A minibinder against the Prp protease of Falseniella ignava

The surface this binder covers is a helical stretch of the ribosomal processing cysteine protease Prp from Falseniella ignava, together with the strands and loops beside it. Small and polar side chains lie there among greasy ones. The binder, 64 residues long, lays the first two of its three helices against this surface. Every structure and binding outcome described here is a computer prediction, and none has been measured.

Target sequence: MIQIEFESEKETIKSVTVSGHANYSEYGEDIICAAVSSQIISVENSLQLLIDHQLETEADEQQGGFVKITLPDELTRSQAHDSQVLLKHLYLAYQVLADNYPEYIQLNNHQVNQQ

Starting binder: SAEEVIRAQALLDVQLALAAGIPPEKIAQGVKRFLRLAKIMGDIDEEAERRLDAEMRRYIAENH

The two are predicted to dock like this:
């Protein structure tokens, strides 16, 4: 099962993690994994361009099937705005995928830094 | 196939970046990063990564 985890502080998305892509053996499951991967890596690429490579991207090159992107704390108002538009777009795209493929995709949004 | 999904997204991103006027060198760097992450996620293997990178670089050169 693909795990998609958004971490937010109030209404501000801070990070997104996608995991659980490892070694699907059946046709069709590869396509669902690729759809999930393509969305986050496309957004990651756009974010790197918008915030001048300050985006933290974690990927497990040894085990695979994991990527996490984290926004830095210090963004301009314009960078913060554009980043939130892209991350909210990603969340909406993932809601559609999770609704269509509930047996394959679990989508969660967690609050961080409460209190 | 998974490779076809990854190729379609990479091509769309290249086309959008060209339309936005992003310099071709930066587009190529972004494609390389995109395909490496797709390989890490298990969607493509190393052979597909190299083949798609070459294809996108040719597309960028022909359309800039």
């Amino acid at each position: 099962m693909i795990q998609i985890e958004f971490e937010s502080e109030k209404e501000t998305i801070k990070s997104v993690t996608v995991s659980g892509h490892a070694n699907y053996s059946e046709y069709g499951e590869d396509i669902i994994c690729a759809a999930v991967s393509s969305q986050i890596i496309s957004v990651e690429n756009s974010l790197q361009l918008l915030i001048d490579h300050q985006l933290e991207t974690e990927a497990d090159e040894q085990q695979g099937g994991f990527v996490k992107i984290t926004l830095p704390d210090e963004l301009t108002r314009s960078q913060a705005h554009d980043s939130q538009v892209l991350l909210k777009h990603l969340y909406l795209a993932y809601q559609v995928l999770a609704d269509n493929y509930p047996e394959y995709i679990q989508l969660n949004n967690h609050q961080v830094n409460q209190q | 196939s998974a490779e076809e999904v990854i190729r379609a997204q990479a091509l769309l991103d290249v086309q959008l970046a060209l339309a936005a006027g992003i310099p071709p060198e930066k587009i190529a760097q972004g494609v390389k990063r995109f395909l490496r992450l797709a390989k890490i996620m298990g969607d493509i293997d190393e052979e597909a990564e190299r083949r798609l990178d070459a294809e996108m670089r040719r597309y960028i050169a022909e359309n800039h």

At the outset, the binder's first helix runs past the target's D30, A34, S38 and S42. Its second helix meets the target's I41 and E44 and ends near V18, H21 and the segment from G65 to V67. Each mutant is built on the current lead and compared with it. Mutated positions always belong to the binder.

Mutant 1. If the binder undergoes D to N at position 13 and K to R at position 26, its complex is predicted to form less readily. Binder D13 hydrogen-bonds to the target's S42, while binder K26 has no lasting partner. Both swaps are conservative, although the first removes a negative charge. The mutant cannot be placed reliably on the target, so its contacts offer no explanation. The starting design remains the lead.

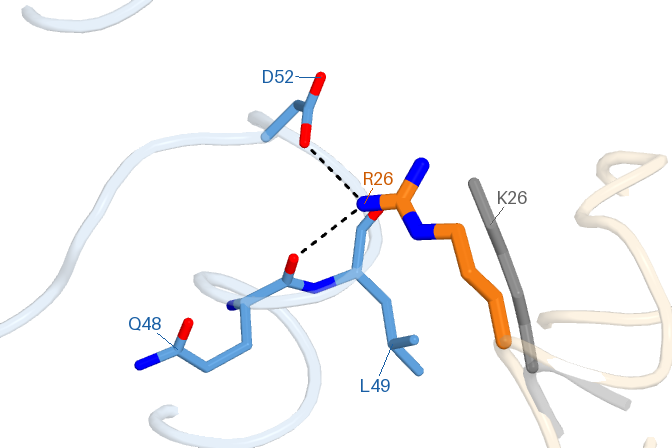
K to R at position 26 near the target's Q48, L49 and D52, with the old side chain gray, the new one orange and target residues blue. The close-ups each come from a single predicted structure, whose polar contacts are dashed; only those that persist from model to model count as bonds in the text.

Mutant 2. Changing D to N at position 13 and L to T at position 16 hurts predicted binding. Binder L16 has no regular contact to lose, and asparagine could in principle keep the hydrogen bond to the target's S42. Again the binding mode is uncertain, and neither mutation is kept.

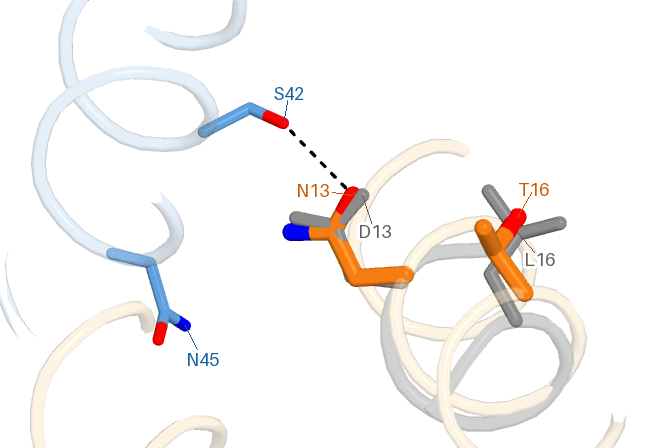
D to N at position 13 and L to T at position 16, with the target's S42 and N45.

Mutant 3. For D to N at position 13 with D to L at position 53, the computed result is a loss relative to the current lead. Position 53 lies on the third helix and has no consistent contact with the target. No dependable placement emerges, and the lead stands. The shared N13 is the natural suspect in these losses, at least in this background, but it has not been tested alone.

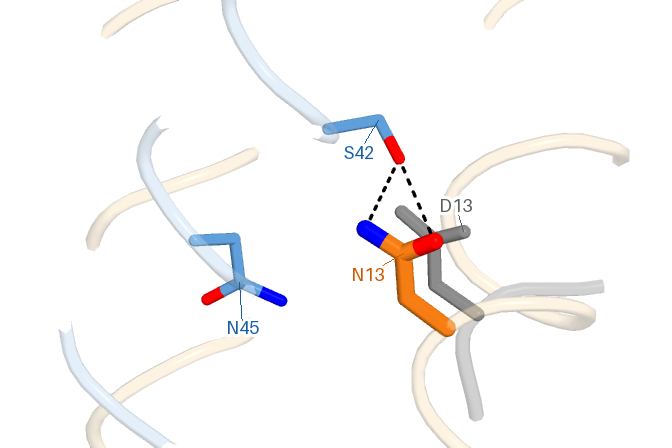
D to N at position 13 beside the target's S42 and N45.

Mutant 4. Substituting Q to L at position 9 and M to E at position 41 sharply reduces predicted affinity. Binder Q9 rests against the target's S38 and S42, and binder M41 nestles among V18, H21, S37, G65, F66 and V67. The mutant has no well-defined position on the target and is dropped. Burying a charge in that largely nonpolar pocket is probably costly, though leucine beside the serines may also contribute.

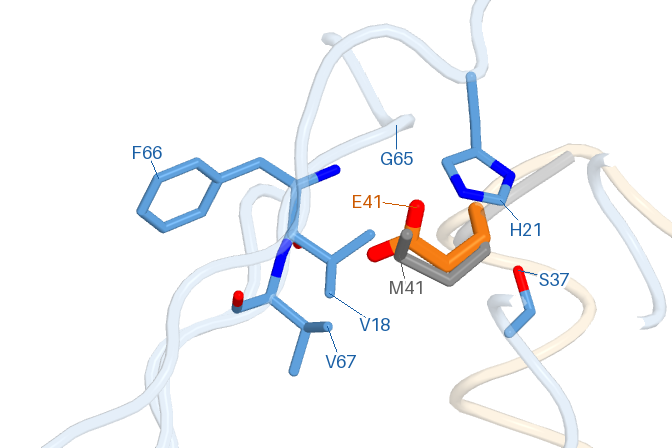
M to E at position 41, laid onto the earlier design's pose, with the target's V18, H21, S37, G65, F66 and V67.

Mutant 5. With L to Q at position 16, A to L at position 20, I to A at position 40 and D to H at position 43, the complex is expected to form about as readily. Positions 16 and 20 stay clear of the target. Binder A40 still touches the target's E61 but loses A59 and the backbone hydrogen bond to G65. Binder H43 keeps the hydrogen bond to S37 and reaches C33, while giving up the bond to the backbone of A34. Gains and losses may simply cancel, and the lead is unchanged.

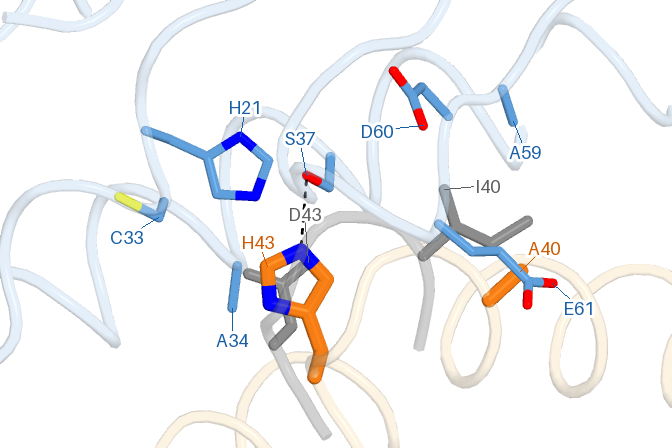
D to H at position 43 and I to A at position 40, with the target's C33, A34, S37, A59 and E61.

Mutant 6. Changing L to A at position 12 and L to A at position 16 greatly helps predicted binding. Neither position holds a steady contact before or after, and the only addition is binder I6 settling against the target's S38. That hardly explains so large a gain. Alanine favors helices, and removing bulky leucines may let the first helix seat better. This mutant becomes the current lead.

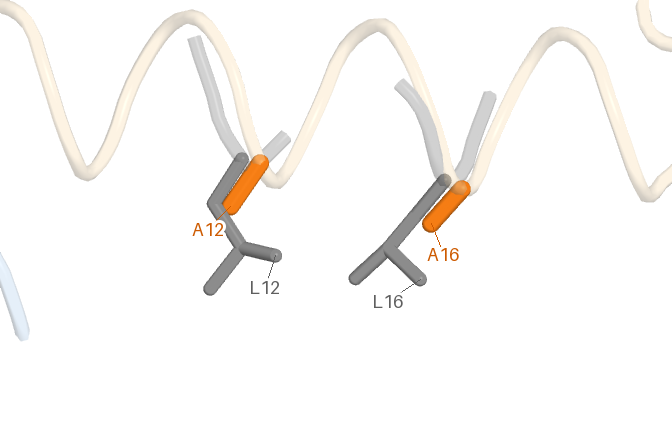
L to A at positions 12 and 16, with no target residue near enough to be drawn.

Mutant 7. For I to V at position 22 with V to A at position 31, the modelled result is a gain over the current lead. Binder I22, in a loop, grazes the target's L49, and valine grazes L50 as well. Position 31 remains out of contact, while binder D13 now leans on the target's S42 besides bonding to it. Smaller side chains may allow a subtle adjustment of fit. Both mutations are carried forward.

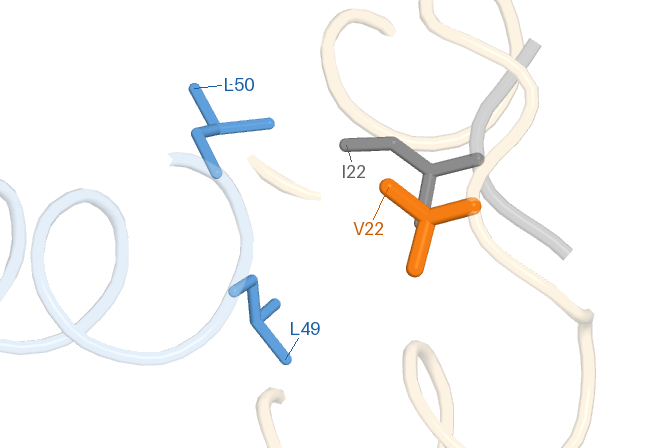
I to V at position 22 near the target's L49 and L50.

Mutant 8. Substituting A to T at position 16 and F to E at position 34 enhances predicted affinity. Binder T16 just brushes the target's L50. Binder F34 lay against the target's I41 and S42, whereas glutamate lies against I41 and N45. Its methylene groups can plausibly cover part of the isoleucine while its charged tip reaches a polar neighborhood. Neither mutation can be credited alone, and both enter the lead.

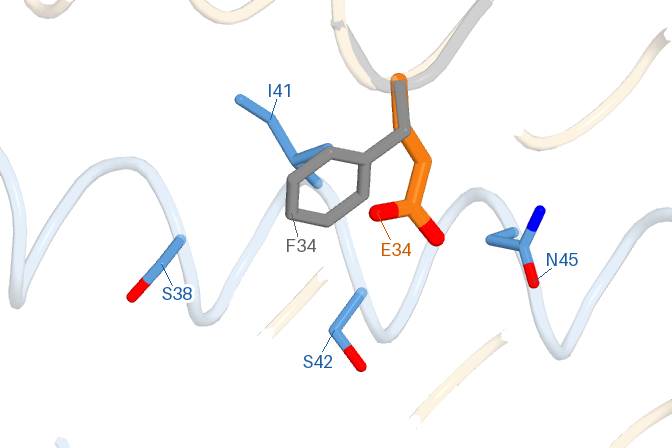
F to E at position 34, with the target's S38, I41, S42 and N45.

Mutant 9. If the binder undergoes V to G at position 5, Q to S at position 9, G to N at position 30 and M to K at position 41, the complex is predicted to form far less readily. No trustworthy arrangement is found, and the lead stays. Glycine removes the side chain that covered the target's A34, serine may be too short to keep the hydrogen bond binder Q9 now makes to S42, and asparagine adds bulk near N45 and L49. Lysine puts a charge in the methionine's pocket, as glutamate did in mutant 4, which suggests that neither sign suits it.

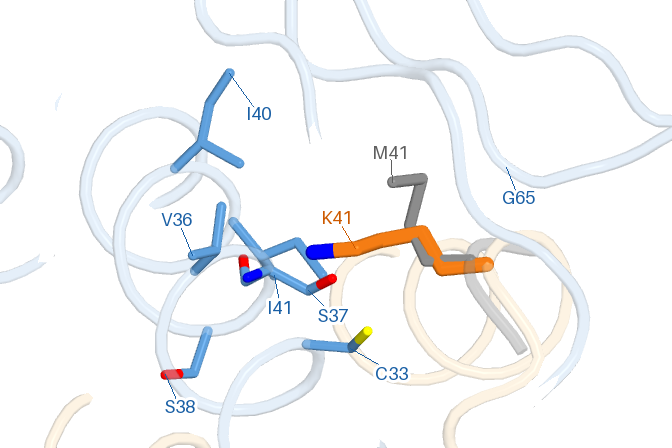
M to K at position 41, laid onto the earlier design's pose, with the target's C33, V36, S37, I40, I41 and G65.

Mutant 10. Changing I to F at position 6, R to V at position 33, E to N at position 34 and I to L at position 40 badly hurts predicted binding. All of these sit in the interface, facing the target's S38, E44, I41 and A59 respectively. Valine cannot replace the salt bridge from binder R33 to E44, and phenylalanine may crowd S38. With the mutant's placement unresolved, blame cannot be divided, and nothing is kept.

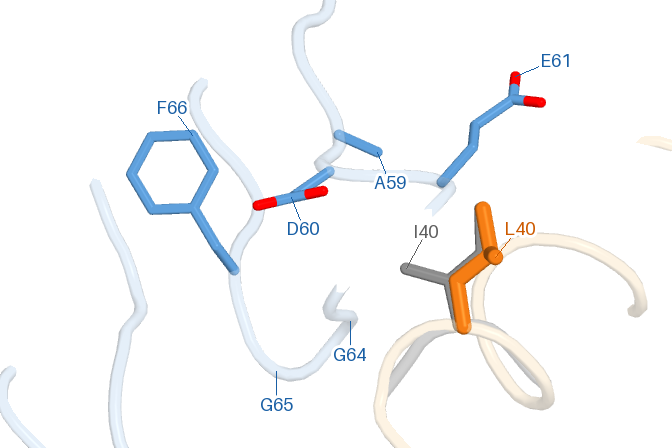
I to L at position 40, with the target's A59, E61, G65 and F66.

Mutant 11. For D to N at position 13 with K to R at position 26, now on the newer lead, the computed result is a large loss. Yet binder N13 keeps the hydrogen bond to the target's S42 and also touches N45. Where lysine only skimmed the target's L49, binder R26 rests on it, bonds to the backbone of Q48 and forms a salt bridge with D52. These attractive contacts do not explain the outcome, and the pair is set aside.

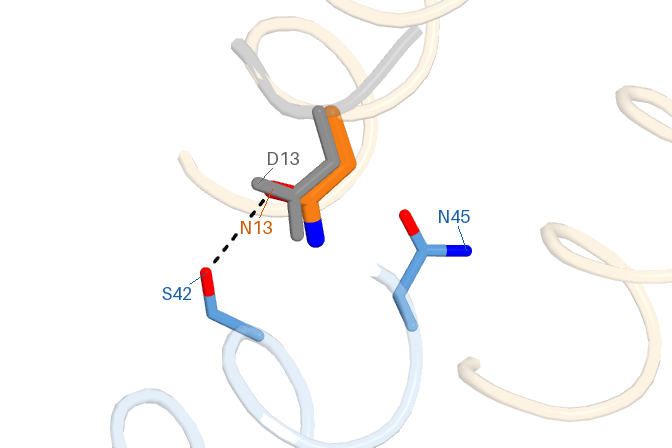
D to N at position 13, with the target's S42 and N45.

Mutant 12. Substituting I to Y at position 27 and R to E at position 33 strongly reduces predicted affinity. Binder Y27 makes only the same glancing contact with the target's L49 as isoleucine. At position 33, the salt bridge to the target's E44 gives way to negative charges side by side. That repulsion is the likelier cause, and the lead is retained.

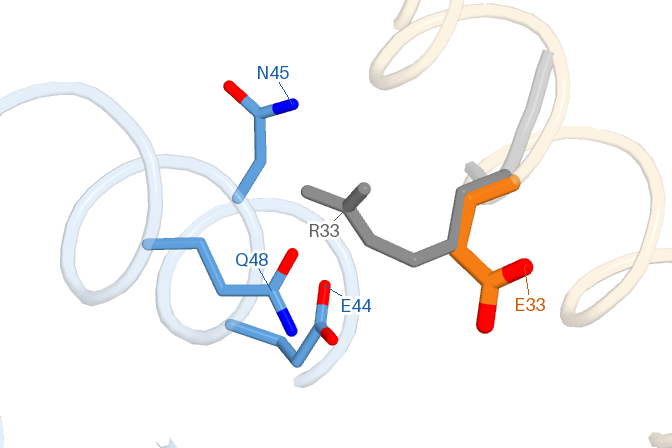
R to E at position 33, with the target's E44, N45 and Q48.

Mutant 13. With A to V at position 10, D to N at position 13, K to R at position 26 and E to F at position 34, the complex is expected to form more readily. Binder V10 has no steady target partner. Binder R26 engages the target's Q48, L49 and D52 as in mutant 11, but N13 now adds hydrogen bonds to N45 and the backbone of S42. The restored F34 covers the target's I41 and S42. Only positions 10 and 34 differ from mutant 11, so one or both turn the result around, perhaps by positioning the asparagine. Phenylalanine was also present in mutant 1, so it is not sufficient in every background. This mutant becomes the current lead.

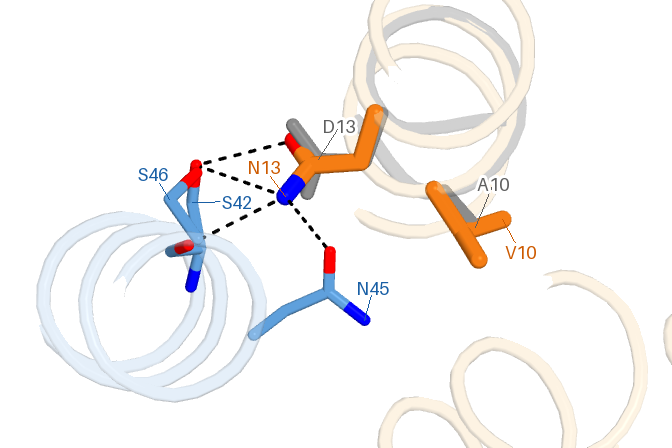
D to N at position 13 and A to V at position 10, with the target's S42, N45 and S46.

Mutant 14. Changing R to L at position 33 and D to S at position 43 greatly hurts predicted binding. Binder S43 preserves the contact with the target's A34 and the hydrogen bond to S37. Binder L33, however, loses the salt bridge to E44 and a hydrogen bond to T57, and N13 lets go of N45 and the backbone of S42. Losing the arginine is the probable cause, in line with mutants 10 and 12. The lead holds.

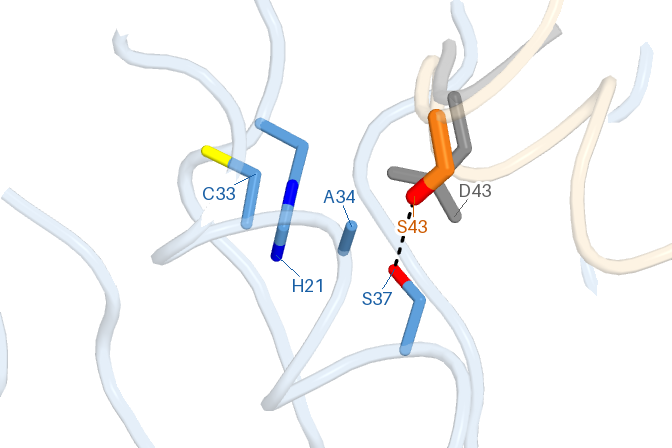
D to S at position 43, with the target's H21, C33, A34 and S37.

Mutant 15. For A to R at position 2 with A to I at position 38, the modelled result is a large loss. Binder R2 touches the target's A34 as well as D30, without forming a salt bridge, and binder I38 presses against S37 and I41. Meanwhile the binder's I6, N13 and R33 lose their close packing with the target's S38, N45 and E44 respectively. The added bulk may wedge the helices away, and neither mutation is kept.

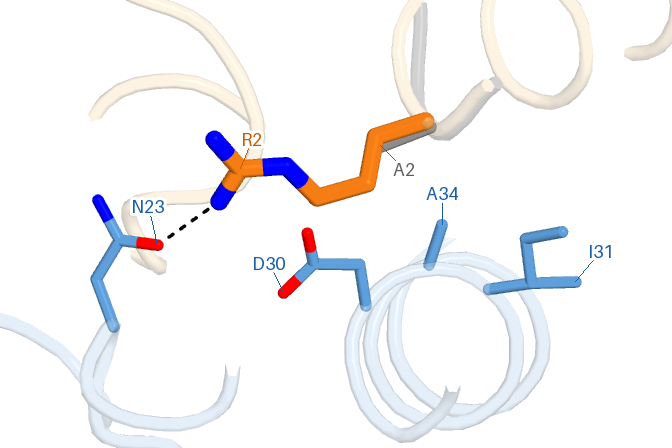
A to R at position 2, with the target's N23, D30, I31 and A34.

Mutant 16. Substituting A to E at position 2, V to T at position 5, A to M at position 17 and A to F at position 38 sharply reduces predicted affinity. The mutant's location on the target is uncertain, so any reason is tentative. Glutamate would face the target's acidic D30, and threonine would bring a hydroxyl against A34. Methionine and phenylalanine enlarge alanines that sat just within reach of the target's L49 and L50, and I41, respectively. The lead stays.

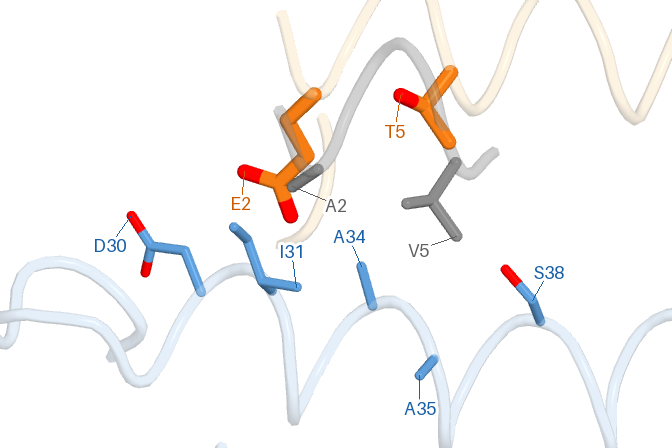
A to E at position 2 and V to T at position 5, with the target's D30, I31, A34, A35 and S38.

Mutant 17. If the binder undergoes A to D at position 17 and A to I at position 20, the complex is predicted to form far less readily. Both positions lose their light contact with the target's L49 and L50 patch. Further along the helix, binder I6 leaves the target's S38, and the hydrogen bonds from binder Q9 to S42 and from binder N13 to its backbone disappear. A charge beside those leucines, or the added bulk, may shift the whole helix. The mutant is dropped.

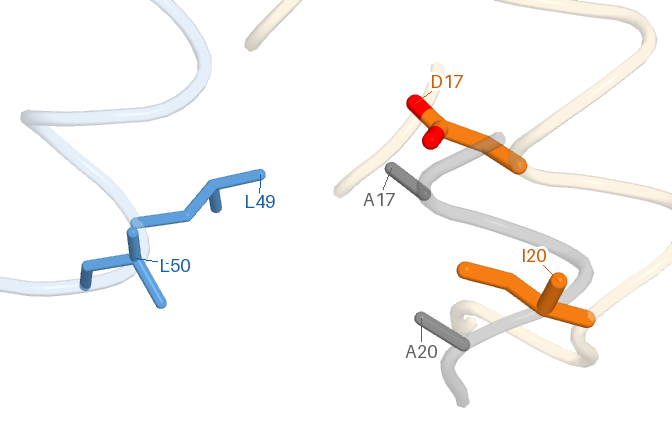
A to D at position 17 and A to I at position 20, with the target's L49 and L50.

The best design overall is mutant 13, predicted to bind far better than the start and with a confidently modelled interface. It carries A to V at position 10, L to A at 12, D to N at 13, L to T at 16, I to V at 22, K to R at 26 and V to A at 31.

Final binder: SAEEVIRAQVLANVQTALAAGVPPERIAQGAKRFLRLAKIMGDIDEEAERRLDAEMRRYIAENH

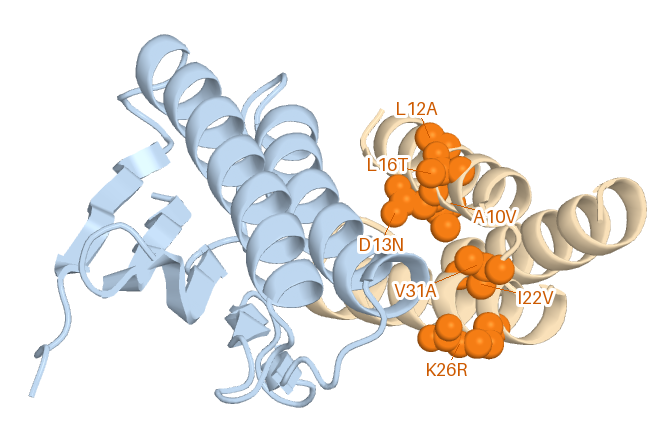
The final complex, with the target pale blue, the binder pale orange and side chains that differ from the start as orange spheres.

For this target, the predictions favor a methionine at binder position 41 in the pocket by the target's V18, F66 and V67, and an arginine at 33 paired with the target's E44. The binder's F34 and L37 cover the target's I41, although glutamate can also serve at 34. Polar side chains at binder positions 9 and 13 meet the target's S42. Asparagine at 13 and arginine at 26 extend the network to the target's N45, Q48 and D52, but are favored only in the final combination. Binder positions 5 and 6 supply compact nonpolar side chains against the target's A34 and S38, and position 43 needs no single residue type to hydrogen-bond to the target's S37.

The predictions also favor modest side chains at binder positions 12, 16, 22 and 31, and alanine at 2, 17 and 38. They argue against a charge at 41, any loss of the arginine at 33, and extra bulk where the helices already lie close to the target. Because every mutant combines mutations, these preferences are inferences, and a richer set of contacts does not by itself mean better predicted binding.